A histidine sits at the end of a strand, flanked by helices, in this site on an enoyl reductase domain-containing protein from Allomyces macrogynus.

Target sequence: MRALHLPGFIPSLDALPTPSTRPPLPAPKKGQVLVEVKAVGANFFDILLVQGKYQYKPKGDFIPGTEFAGIVRQVGPGVTGFAAGDRVFGAVQVGAYATHVLADTHSLFKIPGALSFEEASGIFITYPTSYAALVLRANVQPGETVLVHAGAGGVGLAAIQIAKLLGATVIGTASSPEKLAIMRAQGADHVLDYKADDWVARVRENHAQARCRRRH

Starting 67-residue minibinder: ELSSEEIEEVIEQMYEVREEAGVDFEDNPNENVIVVRKKDGSFILVIIEIDDDGNVDIKTKEYKLPQ

Predicted structure:
Amino acid sequence: MRALHLPGFIPSLDALPTPSTRPPLPAPKKGQVLVEVKAVGANFFDILLVQGKYQYKPKGDFIPGTEFAGIVRQVGPGVTGFAAGDRVFGAVQVGAYATHVLADTHSLFKIPGALSFEEASGIFITYPTSYAALVLRANVQPGETVLVHAGAGGVGLAAIQIAKLLGATVIGTASSPEKLAIMRAQGADHVLDYKADDWVARVRENHAQARCRRRH
Amino acid sequence: ELSSEEIEEVIEQMYEVREEAGVDFEDNPNENVIVVRKKDGSFILVIIEIDDDGNVDIKTKEYKLPQ
């Protein structure tokens, strides 16, 4: 199988190796399912894990990745509720940045309806977080405006997508052209580099001048 | 449908809310800040914090700026 294999923790994401060929995974044990990974979630936990900053610290070599979606290829002895060919999403502590992963049935769910593998790979952690923020807490309504500050991470990108689906106008802010392009591609209607051209100072100056003009 | 001036004004208002809340951070991947401008002109600040253990906390606060 192909996998993003790490011989140990890395100091930064710039040190990530390219994917390599690895031995096939063993047959799933009792309570396990073998999943062919079709999509993997990129989230903040993965950044912490690869740098050794997460609560769970793999010993020795490991394959990172916590959230995934894919197709069941084999079920372990006595597993019920899943079958080969099922479209599933779930989470593992490690191993999702590979073509195949062994998952516990307790952390595995069938993909609802017509969701893509890409959409489903974010349901377990990143989408529920952003959904709770925008739907349950902020109660975003059509025609409202949502600003996502520094939103090029997994939670931020999910927030952009959910806010657009809710009918909001979405403004994204980030500190680099590459991050701004990613946010625009994910549906942000406007993007702003919060570090370029002292835009914060310009915005405050323009606001003060507008207030002064209105009093005259 | 919003003009450039309207977008700029909304951004200014949203940054005033962020400043009043004392949420002024740069390059912090552990924290996501979202500002929602409601139809009634009030704002909801949403702060999503992820600690070093990966625990997620969502805080909200409502603001109404002077007219």
């Amino acid at each position: 199988m192909r996998a993003l294999h790490l011989p140990g923790f890395i100091p930064s994401l710039d040190a990530l190796p390219t994917p390599s060929t690895r031995p096939p995974l063993p047959a799933p044990k009792k309570g396990q399912v073998l999943v062919e990974v079709k999509a993997v979630g990129a989230n903040f936990f993965d950044i912490l894990l690869v740098q050794g900053k997460y609560q769970y610290k793999p010993k020795g070599d490991f394959i990172p990745g916590t959230e995934f979606a894919g197709i069941v290829r084999q079920v372990g002895p006595g597993v019920t509720g899943f079958a080969a060919g099922d479209r599933v999403f779930g989470a593992v502590q490690v191993g999702a940045y590979a073509t195949h992963v062994l998952a516990d049935t307790h952390s595995l769910f069938k993909i609802p309806g017509a969701l893509s593998f890409e959409e489903a790979s974010g349901i377990f952690i990143t989408y529920p977080t952003s959904y709770a923020a925008l739907v349950l807490r902020a109660n975003v309504q059509p025609g409202e405006t949502v600003l996502v500050h520094a939103g090029a991470g997994g939670v931020g990108l999910a927030a952009i997508q959910i806010a657009k689906l809710l009918g909001a106008t979405v403004i994204g802010t980030a500190s680099s052209p590459e991050k701004l392009a990613i946010m625009r591609a994910q549906g942000a209607d406007h993007v702003l580099d919060y570090k370029a051209d002292d835009w914060v100072a310009r915005v405050r100056e323009n606001h003060a001048q507008a207030r002064c003009r209105r009093r005259h | 449908e919003l003009s450039s001036e309207e977008i700029e004004e909304v951004i200014e208002q949203m940054y005033e809310v962020r400043e009043e809340a004392g949420v002024d951070f740069e390059d912090n991947p552990n924290e996501n800040v979202i500002v929602v401008r409601k139809k009634d002109g009030s704002f909801i600040l949403v702060i999503i914090e992820i600690d070093d253990d990966g625990n997620v906390d969502i805080k909200t606060k409502e603001y109404k700026l002077p007219q």

All structures and outcomes here are computed, plausible but never measured. The binder's first strand pairs with target residues T145 to H149, with its helix on one side and two more strands on the other. Mutations are always in the binder, and each variant is compared with the current lead, initially the starting design.

## Tryptophan at 58

Would I58W be a gain or a loss for binding? A predicted loss. In the third strand, isoleucine rests against target A132 and A133. Tryptophan keeps these contacts, adds packing with target R137 and hydrogen-bonds to the target's T129 backbone, but binder E19 loses its salt bridge to target R204. The bulky ring may shift the binder's seating.

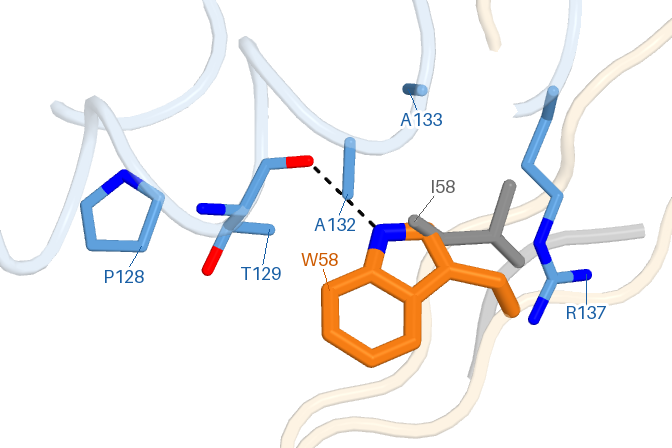
I58W beside target T129, A132, A133 and R137, with the old side chain gray, the new one orange and target residues blue. Each close-up shows one of several predicted models, with close polar atoms joined by dashes; some don't hold up in repeat predictions, and the text doesn't count them.

## Positions 53 and 55

Could D53P+N55W weaken the interaction? Yes, it likely does. Proline gives up the loop's contact with target Q55, while binder position 55, in the third strand, finds no lasting partner as either residue. A stiffer loop or an exposed ring could be responsible.

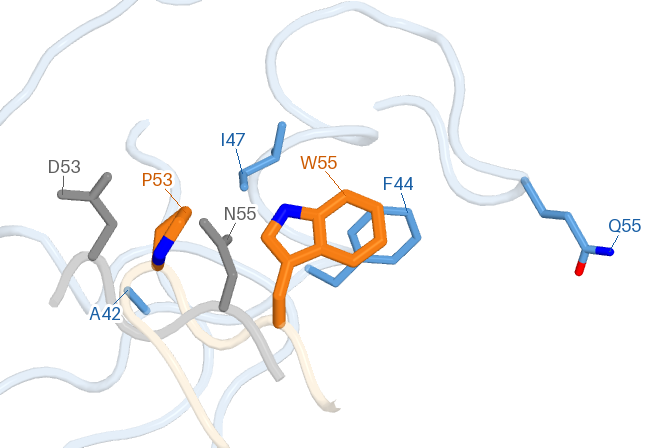
D53P+N55W near target A42, F44, I47 and Q55.

## Serine at 18

If I introduce R18S, does binding go down? No, it is predicted to go up. This helix arginine both leans on and hydrogen-bonds to target H149. Serine keeps a hydrogen bond with far less bulk, which may let neighbors settle closer: binder V33 now meets target H149, and binder F25 meets target Y194. This variant becomes the current lead.

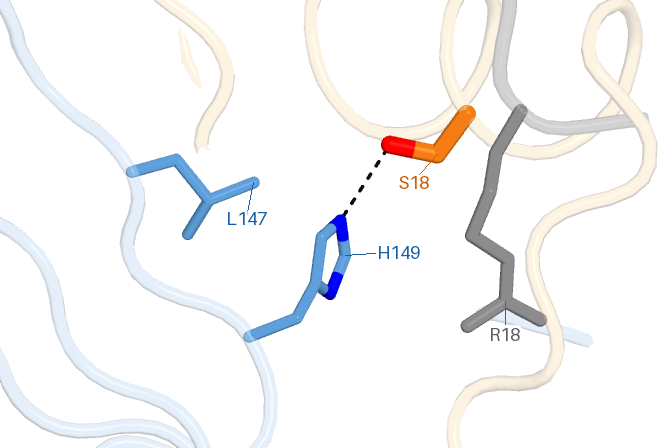
R18S with target L147 and H149.

## Methionine at 58

Is I58M worth making? Probably not; binding is predicted to fall. Methionine adds target T129 and A133 to isoleucine's contacts with A132 and R137, but across the interface binder S18 loses its hydrogen bond to target H149. As with tryptophan, a longer side chain here seems to unsettle the binder's helix.

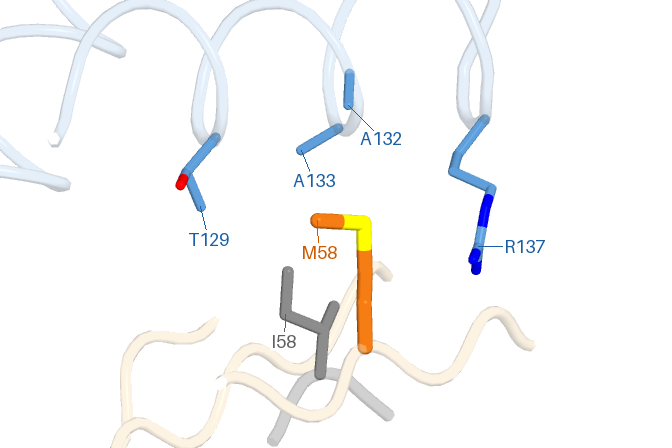
I58M against target T129, A132, A133 and R137.

## Positions 15 and 27

Does Y15L+D27E tend to improve or spoil binding? It tends to improve it, in the model. The helix tyrosine touches a broad target patch including L147, H149, L192 and W199, whereas leucine only grazes L147, H149 and V200. In the loop, glutamate keeps aspartate's salt bridge to target K179 and adds packing against it and A150. Less crowding or longer reach could explain the gain, but neither mutation is tested alone. Both join the current lead.

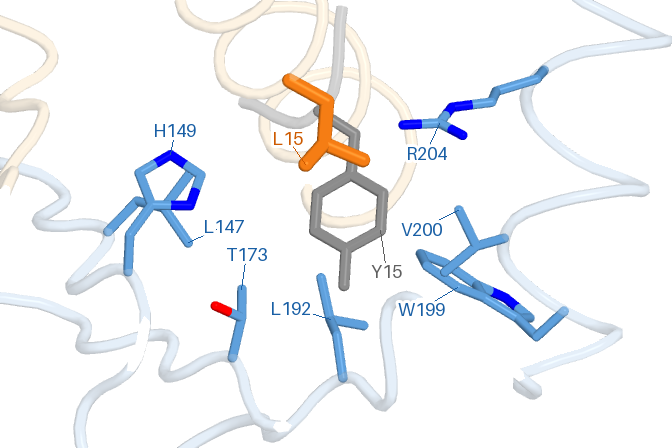
Y15L among target L147, H149, L192, W199 and V200.

## Asparagine at 53

Is D53N enhancing, neutral or detrimental for affinity? Neutral, by prediction. In the current lead this loop aspartate has no stable partner, and asparagine merely brushes target L48 and Y54. The charge appears to matter little, and the mutation is not kept.

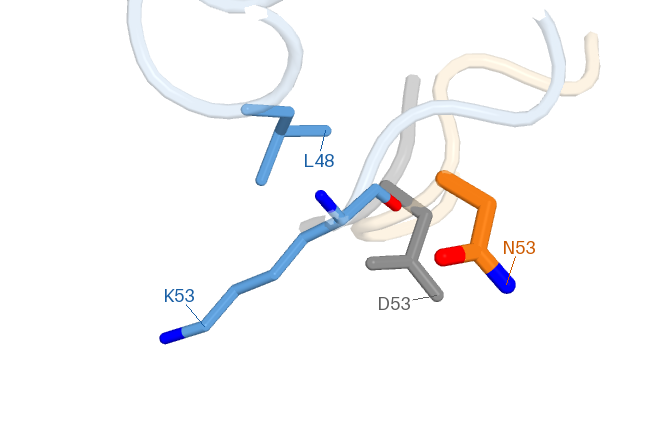
D53N near target L48 and K53.

## Positions 27 and 33

Would E27R+V33Q be a gain or a loss? A computed loss. Arginine forfeits glutamate's contacts with target A150 and K179, salt bridge included. In the first strand, glutamine preserves valine's backbone bond and packing with target H149. A positive charge near a lysine is the likelier culprit, though the pair is not separated.

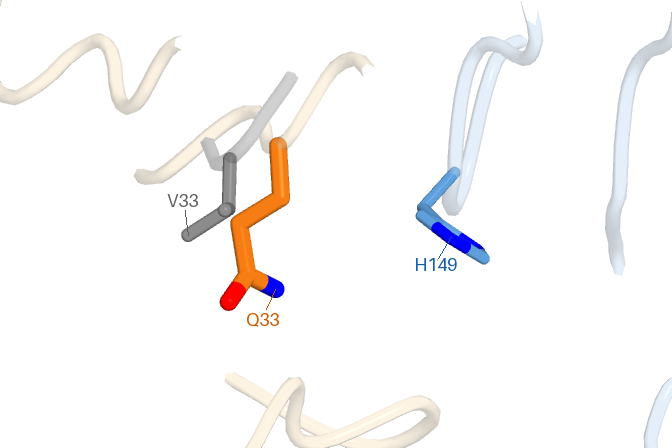
V33Q next to target H149.

## Positions 26 and 33

Could E26R+V33N weaken the interaction? Unlikely; it should stay similar. The loop glutamate lies against target Y194, which arginine only skims, along with A150. Asparagine retains both the backbone bond and packing with target H149. Strand pairing uses main-chain atoms, which may explain the tolerance. The current lead stays.

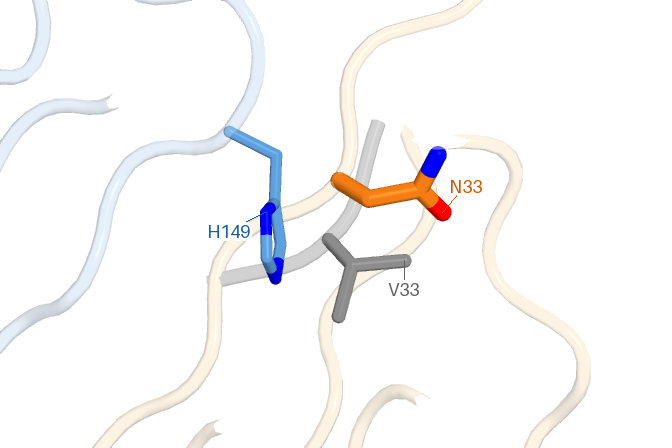
V33N next to target H149.

## Positions 11 and 35

If I introduce I11Y+V35M, does binding go down? Yes, it is predicted to drop sharply. Tyrosine in the helix trades isoleucine's contacts with target I171 and W199 for L192. Methionine keeps the strand's backbone bond to target L147 but loses valine's packing there, and binder S18 loses its bond to target H149. The larger side chains may pry this hydrophobic region apart.

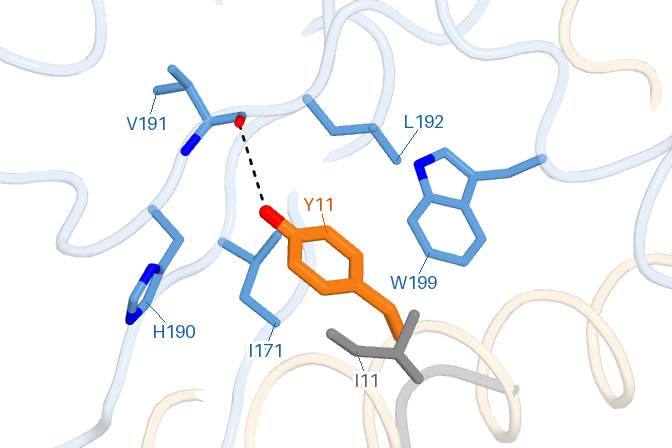
I11Y among target I171, H190, L192 and W199.

## Positions 34 and 38

Is I34D+K38A worth making? Probably not; weaker binding is expected. Both lie in the first strand. Aspartate still touches target L134, but brings a charge into isoleucine's hydrophobic surroundings. Alanine loses lysine's salt bridge to target E144 and its hydrogen bonds to the A138 and N139 backbone. Either could be costly.

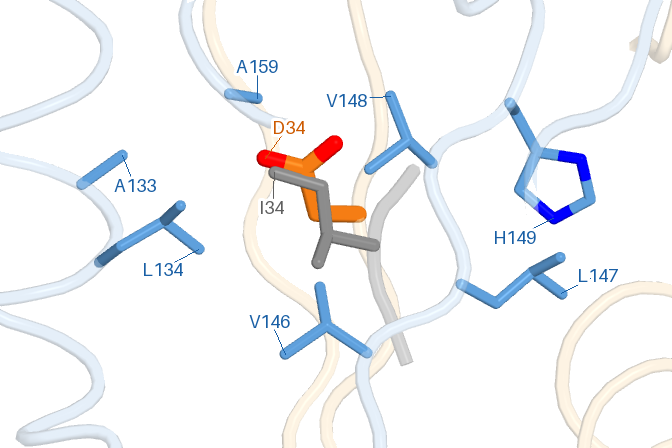
I34D near target A133, L134, V146 and V148.

## Positions 38 and 53

Does K38R+D53N tend to improve or spoil binding? It seems to do neither in the model. Arginine, also long and positive, reproduces lysine's bonds to target A138, N139 and E144. The loop asparagine again makes only glancing contact. Neither is carried forward.

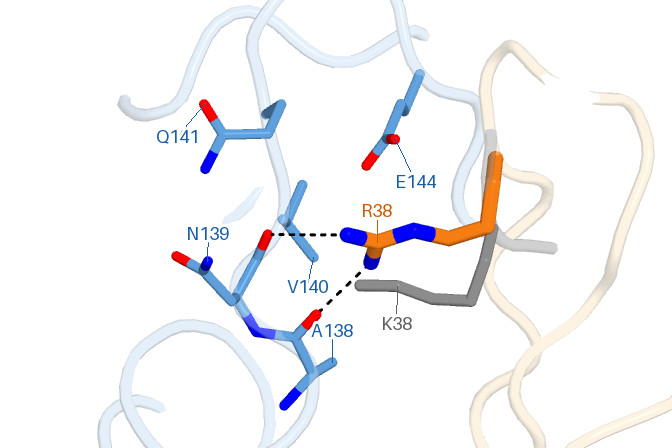
K38R with target A138, N139 and E144.

## Methionine at 34

Is I34M enhancing, neutral or detrimental for affinity? Neutral, as modelled. Methionine keeps isoleucine's contact with target L134 and extends to V148 and A159. The pocket apparently accepts a longer hydrophobic side chain without rewarding it, so isoleucine stays.

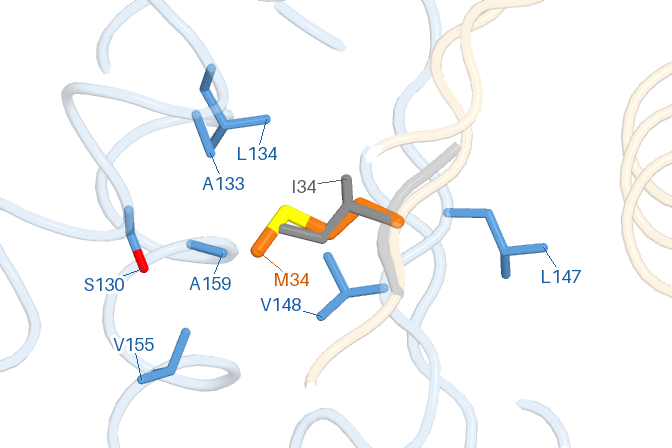
I34M among target L134, V148 and A159.

## Positions 16 and 48

Would E16P+I48V be a gain or a loss? A large predicted loss. Binder position 16 has no regular target contact before or after, but proline lacks the backbone hydrogen a helix needs and may distort it. In the second strand, valine loosens isoleucine's grip on target T129 and A133. Their shares of the loss are unknown.

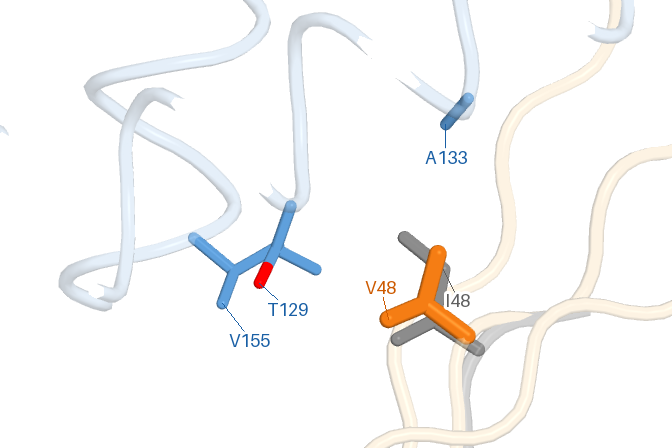
I48V facing target T129, A133 and V155.

## Positions 39 and 56

Could K39G+V56I weaken the interaction? Unlikely; it should stay about the same. Glycine in the loop keeps the backbone bond to target E144 but loses lysine's packing there and its bond to the P142 backbone. Isoleucine firms up the third strand's faint contact with target T129. The effects may be small or may cancel, and neither mutation is kept.

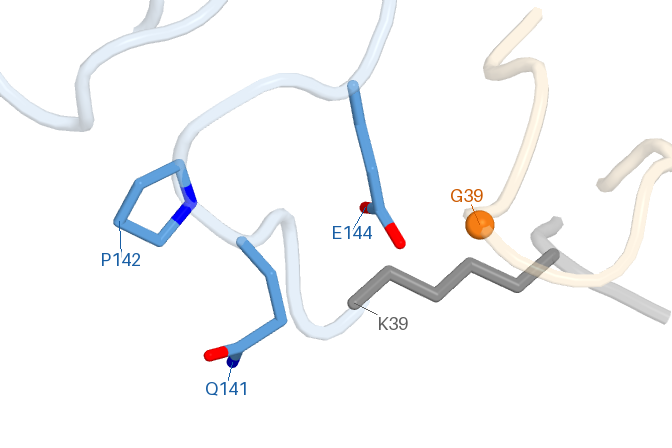
K39G beside target Q141, P142 and E144.

## Aspartate at 58

If I introduce I58D, does binding go down? No, it is expected to hold steady. Aspartate gives up contact with target A132 and A133 and the backbone bond to R137, but forms a salt bridge with that arginine. Charge pairing seems to compensate, without the length of tryptophan or methionine. The current lead is unchanged.

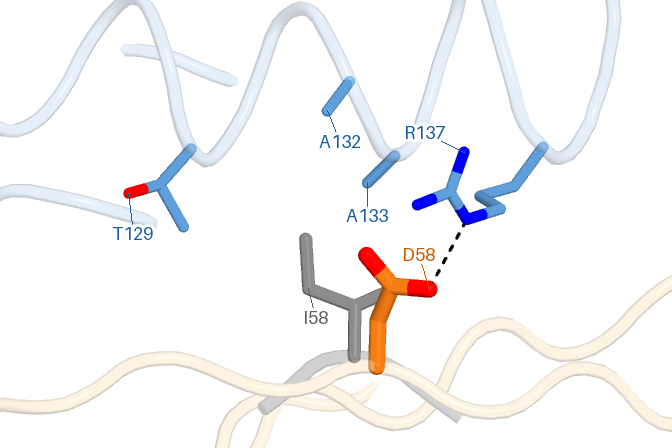
I58D with target T129, A132, A133 and R137.

## Asparagine at 12

Is E12N worth making? Probably not; binding is predicted to decline. The helix glutamate rests on target V203, while the shorter asparagine only brushes W199, V203 and N206. Binder E27 also loses its packing with target A150 and K179. Asparagine's poorer fit to helices may contribute.

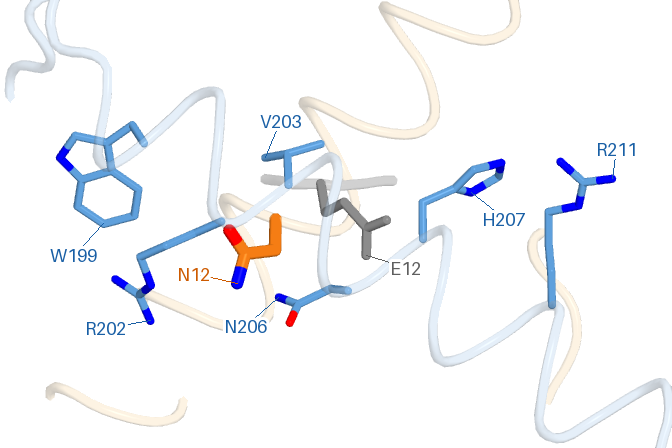
E12N near target W199, V203 and N206.

## What the target wants

The best design carries Y15L+R18S+D27E and is predicted to bind far better than the start, with a confidently modelled interface.

Its sequence: ELSSEEIEEVIEQMLEVSEEAGVDFEENPNENVIVVRKKDGSFILVIIEIDDDGNVDIKTKEYKLPQ

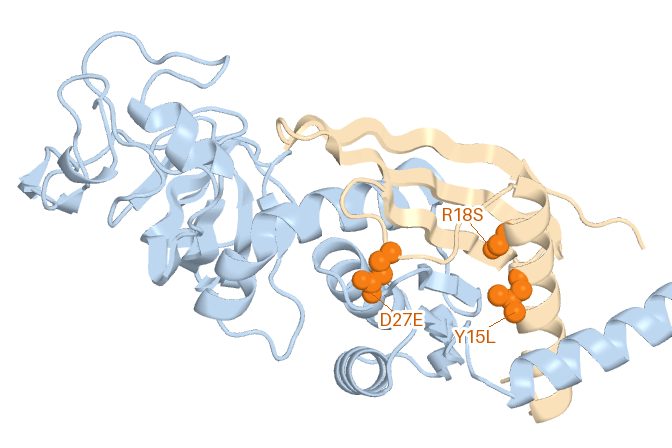
The whole final complex, target pale blue and binder pale orange, with side chains that differ from the start as orange spheres.

The predictions favor a binder strand whose backbone, at 33, 35 and 37, pairs with target H149, L147 and T145. Around it they favor aliphatic side chains: binder I11 against target I171 and W199, V35 against L147, isoleucine or methionine at 34 against L134, and I48 against T129 and A133.

Near target H149, they prefer a small hydrogen-bonding serine at binder position 18, and leucine at 15 in combination with glutamate at 27. Charges should complement the target: binder E27 for K179, E19 for R204, and lysine or arginine at 38 for E144. Glutamate is preferred to asparagine at 12, and 58 accepts isoleucine or aspartate.

The predictions discourage long or bulky residues at 58. From paired mutations, they also caution against enlarging 11 and 35, a positive charge at 27, an acid at 34, trimming 38 or 48, proline within the helix, and proline at 53 with tryptophan at 55.